Designing a nanobody against a DUF6036 protein

The starting design is a nanobody that lies across a helical face of a DUF6036 domain-containing protein from Bacillota.

The target sequence, possibly one domain of the protein: MLEYESTIISPKYKERAIKLNKFRYLNVYLLSPEDIIVSKIIRLEQKDIEDIDELIEIADKELINQIIDEVLLRDDLYESKKNQFIKRLPQFKERYYV

The starting nanobody: QVQLQESGGGLVQAGGSLRLSCAASGNVGIIILMGWYRQAPGKERELVASITDRGRTKYADSVKGRFTISRDNAKNTVYLQMNSLKPEDTAVYYCAAYILFLDPSRGSVSGTNLYWGQGTQVTVSS

This is the structural model for those sequences.
């Protein structure tokens, strides 16, 4: 479940969302693997690392960097949230070669 | 112990151009994001333009097509080229930067902070 305003994600996440054609009467969308990965950076605890480890195998690393920039450029985040996200970047980038 | 110093402000006629510079000095770490904000009297400070260390940019709608942000990472400097200036652009312009500091002995983050410059006045006469 994702609410843009309550989640540290790119404002462009819907442009990459994958529509599931499995449901005739519902429009069900999934975030891209790259958007999911970036959403986990701010916390980056053991459970998040396990999730990212699984997703990174199918992710485009340059798109991950683009999405990181999109989050950095948000002007609606509190300073403390943006600082927290930035603080996590060196560990994330080192672990995943991004 | 980082200082941001703006320069290039001044008085200019409507339709004119100015180029603002903001240089970071002191014990400068890694500048992740730099930007320009402005504040007119009686108004709240607003984002004008920002640029990431990878060069991706964002602009306020009111300045798109007229202003261009760029940065020189070797000089730790960000620029704002302001063309087609309007009286509505009159404000104090502030440079801001999110800076990351690493502990080289451990290879880990020692801190992050947001830094602000002292501001430079831009006045656009009609």
């Amino acid at each position: 479940m994702l609410e843009y305003e309550s989640t540290i994600i790119s404002p462009k996440y819907k442009e990459r969302a994958i529509k599931l054609n499995k449901f005739r009467y519902l429009n069900v969308y999934l975030l891209s693997p790259e958007d999911i990965i970036v959403s986990k950076i701010i916390r980056l605890e053991q459970k998040d690392i396990e999730d990212i480890d699984e997703l990174i195998e199918i992710a485009d690393k340059e798109l991950i960097n683009q999405i990181i920039d999109e989050v950095l450029l948000r002007d609606d985040l509190y300073e403390s949230k943006k600082n927290q996200f930035i603080k996590r970047l060196p560990q994330f980038k080192e672990r995943y070669y991004v | 112990q980082v200082q941001l110093q703006e320069s290039g402000g001044g008085l200019v006629q409507a339709g004119g151009s100015l180029r603002l510079s903001c240089a970071a000095s002191g014990n400068v770490g890694i500048i992740i994001l730099m930007g320009w904000y402005r504040q007119a009297p009686g108004k709240e400070r607003e984002l004008v333009a920002s640029i990431t260390d990878r060069g991706r940019t964002k602009y306020a709608d009111s300045v798109k097509g007229r202003f261009t942000i760029s940065r020189d990472n070797a000089k730790n400097t960000v620029y704002l080229q302001m063309n087609s200036l309007k009286p509505e652009d009159t404000a104090v312009y502030y440079c801001a930067a999110y800076i990351l500091f690493l502990d080289p002995s451990r290879g880990s983050v020692s801190g992050t902070n947001l830094y602000w410059g002292q501001g430079t006045q831009v006045t656009v006469s009609s």

Numbering is sequential along each chain, and all mutations are in the nanobody. Structures and outcomes alike come from computation, not from experiment.

In the nanobody's CDR2, R54, R56 and K58 form salt bridges with the target's acidic E62, D69 and D75, while T52 hydrogen-bonds to D69. I32 of CDR1 rests on target L72 and I86, and CDR3 covers a stretch of the target from E79 to P90.

What happens with R56->S + V109->P, in CDR2 and CDR3?

Result: Predicted affinity is lower, so the start remains the parent sequence. Serine trades arginine's salt bridge with target D69 for a hydrogen bond and no longer reaches Q66. Proline loses valine's contacts with target K87 and P90, although binder N113 gains a backbone hydrogen bond to target N83.

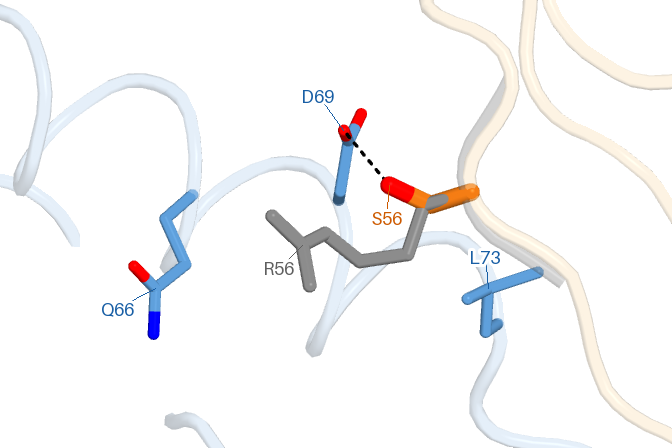
R56->S beside target Q66, D69 and L73, with the old side chain gray, the new one orange and target residues blue. Dashes in these pictures mark polar contacts in a single prediction; a bond that most other predictions lack is treated as absent in the text.

And if the pair is R56->S + L114->N?

Result: This variant comes out ahead in the prediction and becomes the parent sequence. S56 again hydrogen-bonds to target D69. In CDR3, leucine only lay against target E79, whereas asparagine's amide hydrogen-bonds to E79 and N83, and binder W116 also bonds to E79. These added polar contacts may explain the gain.

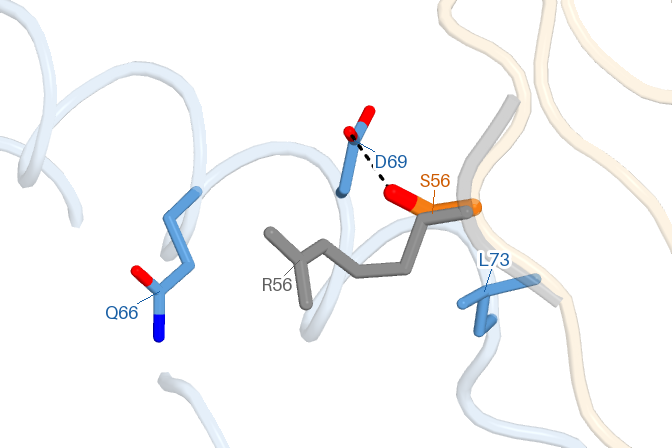
R56->S with target Q66, D69 and L73.

What would you expect from I51->W + S56->G + N114->H?

Result: It falls far behind in the prediction, with no reliable placement on the target. Glycine removes the hydroxyl that bonded to target D69, histidine replaces the amide bridging E79 and N83, and tryptophan adds bulk where isoleucine just grazed L73. Any of these could contribute.

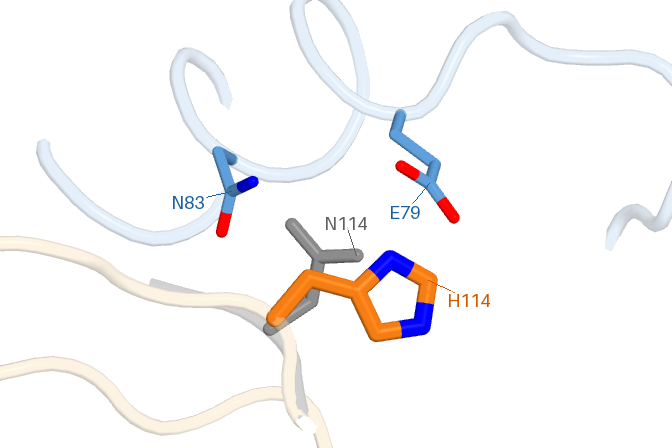
N114->H overlaid on the earlier pose, with target E79 and N83.

How do two aromatics fare, L33->W + T52->Y, in CDR1 and CDR2?

Result: Predicted affinity is much lower, and the binding geometry becomes uncertain. In the parent sequence, L33 leans on target K82, and the small T52 fits against D69, L72 and L73. There may be too little room for large rings.

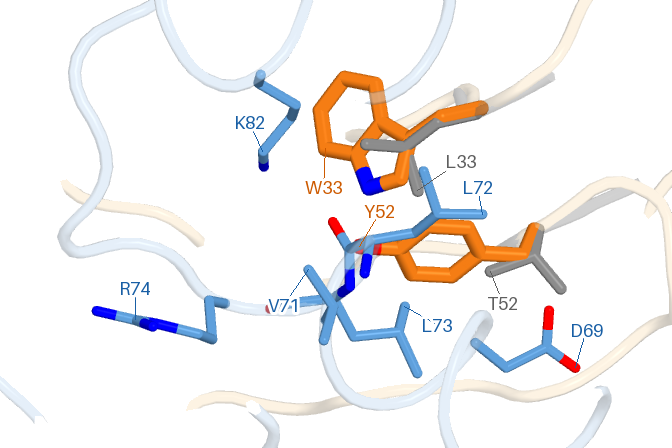
T52->Y and L33->W on the earlier pose, with target D69, L72, L73 and K82.

What about I32->M + L33->V + R54->N, in the same two loops?

Result: The prediction puts it far behind, without a dependable pose. Neutral asparagine cannot reproduce arginine's salt bridges to target E62 and D69. The other two mutations reshape side chains that met target L72, I86 and K82, so charge is only one possible cause.

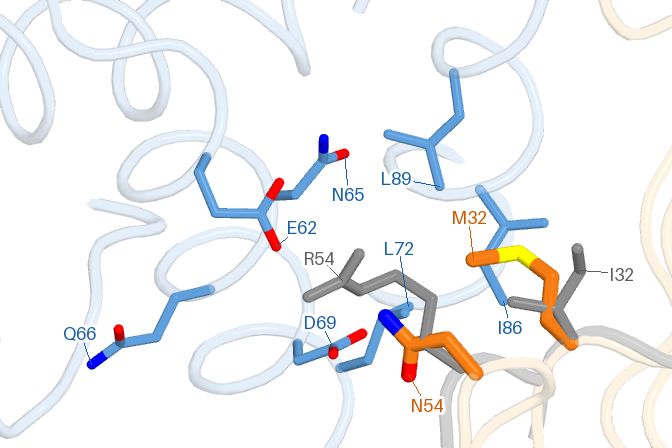
R54->N and I32->M on the earlier pose, with target E62, D69, L72 and I86.

Where does T52->I + L102->P land?

Result: Far behind in the prediction, with no trustworthy complex. Isoleucine keeps threonine's branching but lacks a hydroxyl to offer target D69. L102 only brushed target P90, though proline there could alter the shape of CDR3.

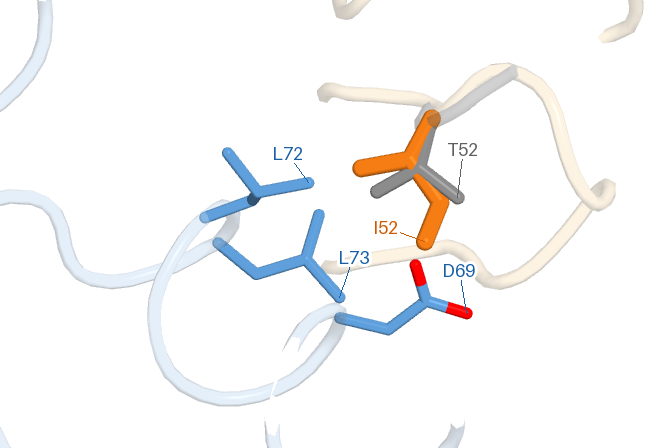
T52->I on the earlier pose, with target D69, L72 and L73.

Within CDR3, what does L100->D + V109->G + T112->S do?

Result: It lowers predicted affinity. D100 keeps target P90 but loses I86, and G109 lets go of P90. Where threonine met target N83, I86 and K87, serine merely skims N83, and binder Y98 also leaves target E79. Smaller or more polar side chains seem to cover this partly hydrophobic patch less well.

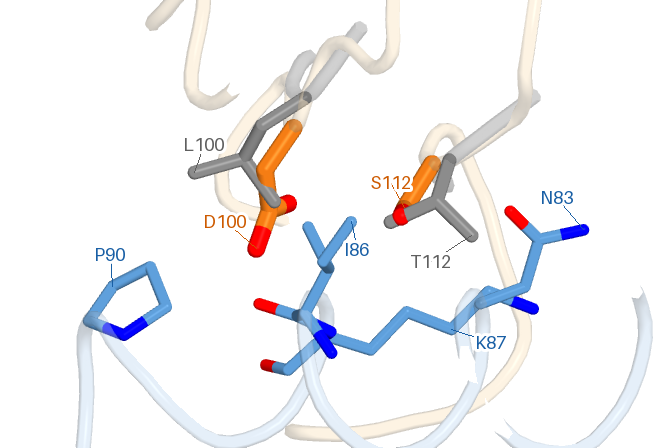
T112->S and L100->D with target N83, I86, K87 and P90.

How does I51->L + R54->Y + L100->F compare with the parent sequence?

Result: Its predicted affinity is far lower, and its placement is unclear. Tyrosine removes the positive charge facing target E62 and D69, a plausible cost. The changes beside target L73 and over I86 and P90 may matter too.

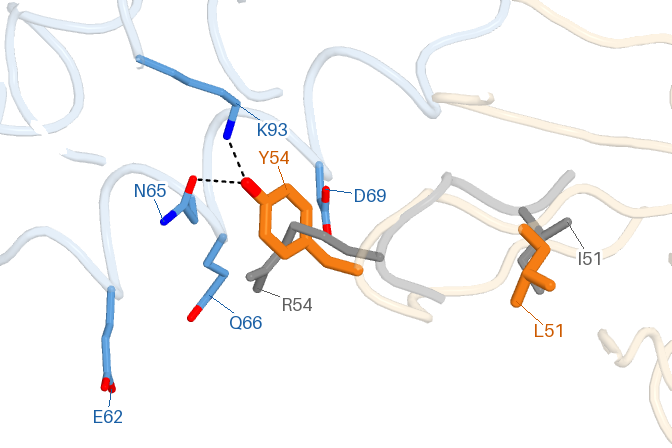
R54->Y and I51->L with target E62, N65, Q66, D69 and K93.

What do you make of L33->Y + T52->I?

Result: This pair comes out far behind in the prediction, lacking a convincing pose. The hydroxyl near target D69 is gone again, and a ring replaces the leucine against K82. Both variants carrying T52->I fare badly, but neither isolates it.

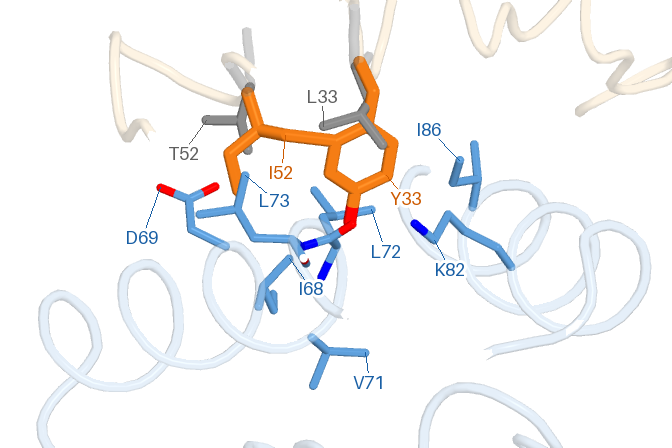
T52->I and L33->Y on the earlier pose, with target D69, L72, L73 and K82.

What follows from R54->L + T112->W?

Result: Predicted affinity drops sharply, and no clear binding mode emerges. Leucine offers no charge to target E62 and D69, and tryptophan may crowd the spot threonine occupied against N83, I86 and K87.

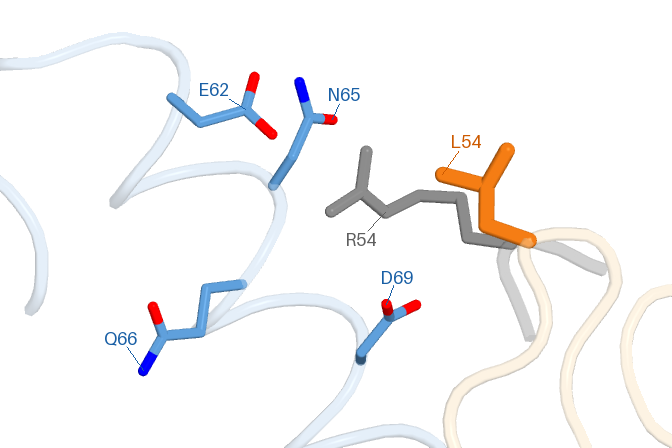
R54->L on the earlier pose, with target E62, N65, Q66 and D69.

Back in CDR3, how does Y98->W + L100->G + N114->L perform?

Result: It trails far behind in the prediction, and the nanobody is modelled in a different pose. Y98 lay against target E79, K82, N83 and I86, but W98 meets I18, L30, P33, I36 and L55. G100 holds no lasting contact, and L114 moves to target E54 and I58. The shift suggests that the original site has lost important support.

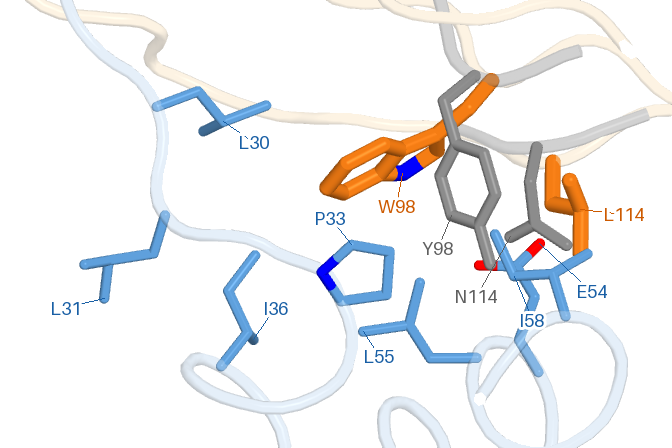
Y98->W and N114->L, with the old binder laid onto the new pose, near target L30, P33, I36, E54, L55 and I58.

What if CDR3 gains two positive charges, Y98->R + N113->K?

Result: Predicted affinity is much lower, with the pose left in doubt. Although target E79 is acidic, arginine gives up tyrosine's broad ring and may be repelled by target K82. N113 made only marginal contact with target N83.

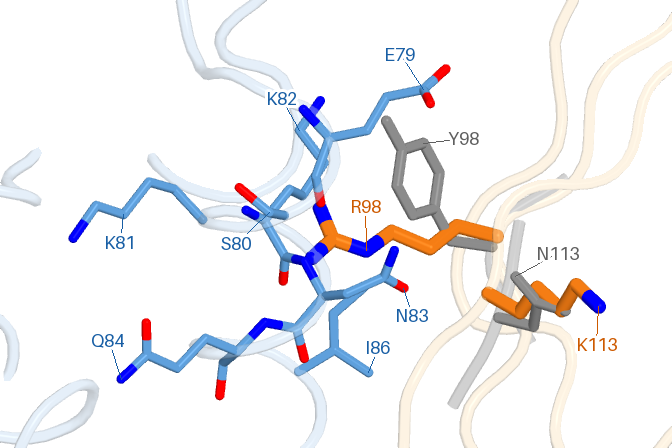
Y98->R and N113->K on the earlier pose, with target E79, K82, N83 and I86.

Which way does V109->P + T112->V + N114->L go?

Result: It comes out ahead in the prediction and is the new parent sequence. P109 reaches target K87 as well as P90, unlike in the first variant, so its effect seems to depend on context. V112 keeps threonine's shape and contacts, with a methyl in place of the hydroxyl that may suit target I86. The restored L114 rests on target E79. The gain comes despite losing the hydrogen bonds of binder N114 and W116, Y98's contact with target E79, and L100's with target I86.

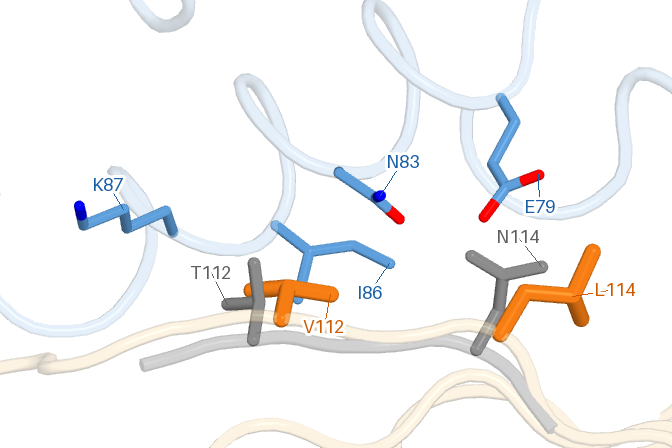
T112->V and N114->L with target E79, N83, I86 and K87.

What is the effect of I32->L + T57->Y, in CDR1 and CDR2?

Result: Predicted affinity is lower. Leucine retains target I86 but loses L72, while position 57 only grazes target L73 with either side chain. The altered branching at 32 is the likelier cause.

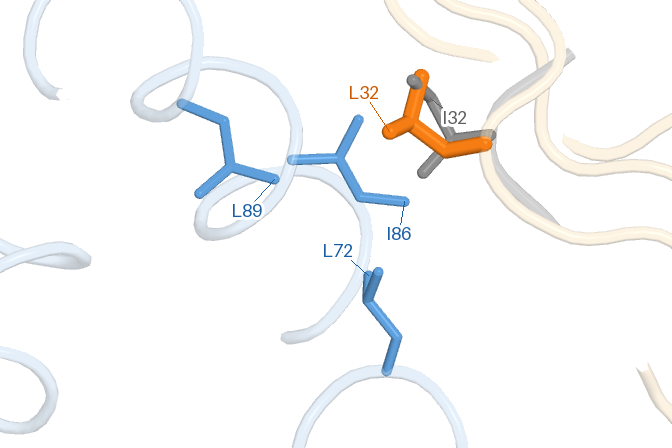
I32->L with target L72, I86 and L89.

And S105->R + S110->I, both in CDR3?

Result: Predicted affinity is higher, and both mutations join the parent sequence. Neither serine had a consistent contact with the target. R105 has none either, and I110 just brushes target K87, so the contacts do not explain the gain.

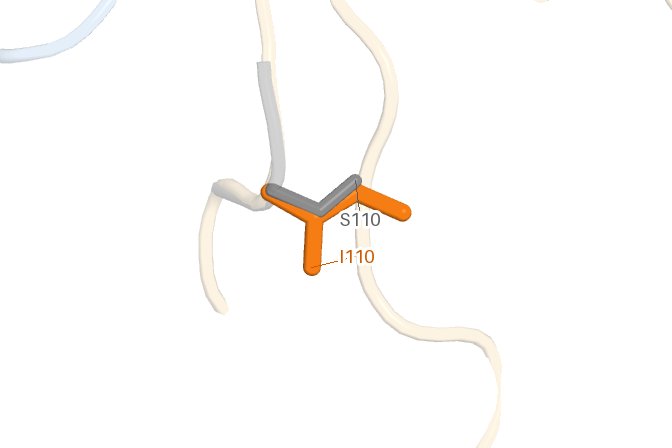
S110->I, with no target residue close enough to draw.

How would you rank L33->V + Y98->F + P109->L?

Result: The prediction places it far behind, with no credible pose. Valine shortens the side chain facing target K82, phenylalanine drops the hydroxyl from the ring lying on K82, N83 and I86, and leucine may loosen the loop over K87 and P90. Their shares cannot be separated.

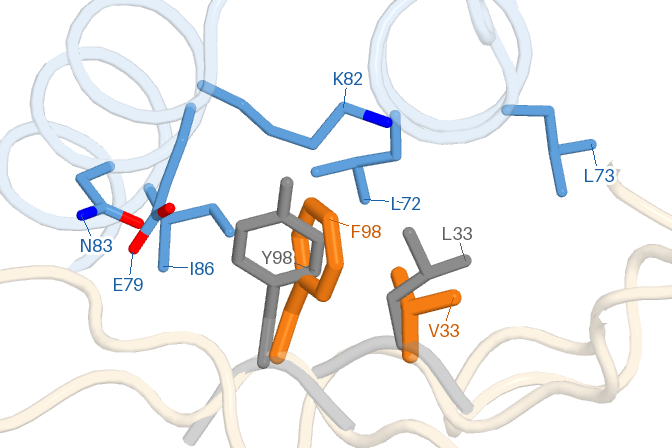
Y98->F and L33->V on the earlier pose, with target E79, K82, N83 and I86.

What comes of K58->R + L100->F + L114->P?

Result: Predicted affinity is far lower. Yet R58 keeps the salt bridge to target D75 and the contact with L73, F100 still meets target P90, and P114 still meets target E79. The contacts leave the loss unexplained, though proline might strain the backbone.

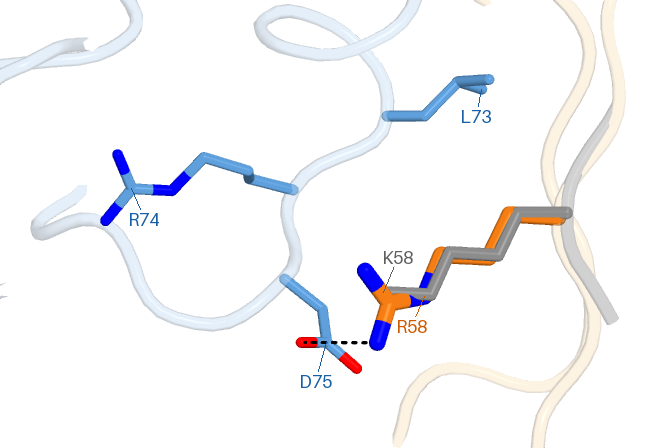
K58->R with target L73, R74 and D75.

The best design overall carries R56->S + S105->R + V109->P + S110->I + T112->V, with position 114 back at leucine. It comes out far ahead of the start in the prediction, and its interface is modelled with confidence.

Its sequence: QVQLQESGGGLVQAGGSLRLSCAASGNVGIIILMGWYRQAPGKERELVASITDRGSTKYADSVKGRFTISRDNAKNTVYLQMNSLKPEDTAVYYCAAYILFLDPRRGSPIGVNLYWGQGTQVTVSS

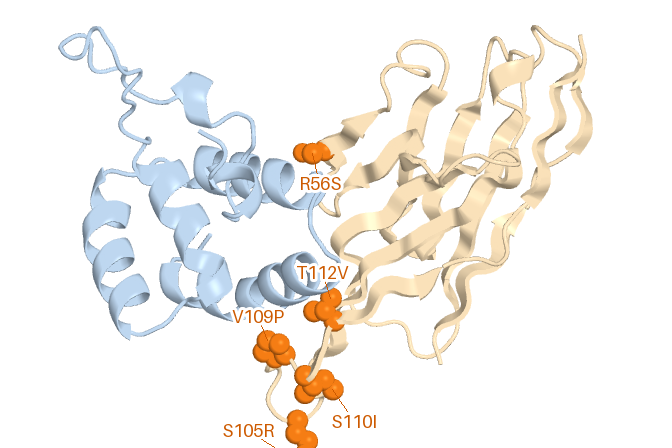
The whole final complex, target pale blue and binder pale orange, with side chains that differ from the start as orange spheres.

So what does this target want from a binder? Since the mutations come in groups, the preferences are inferred. Along the acidic stretch, the predictions favor positive R54 facing target E62 and D69, positive K58 facing target D75, and small hydroxyl side chains at binder 52 and 56 bonding to D69. In CDR1, they favor aliphatic I32 on target L72 and I86, and L33 on target K82.

In CDR3, they favor tyrosine at 98 and nonpolar side chains of modest size at 100, 109, 112 and 114, covering the target from E79 to P90. They disfavor variants that remove the charge at binder 54, replace L33, T52 or Y98, put large rings at 100 or 112, or trim several CDR3 side chains at once.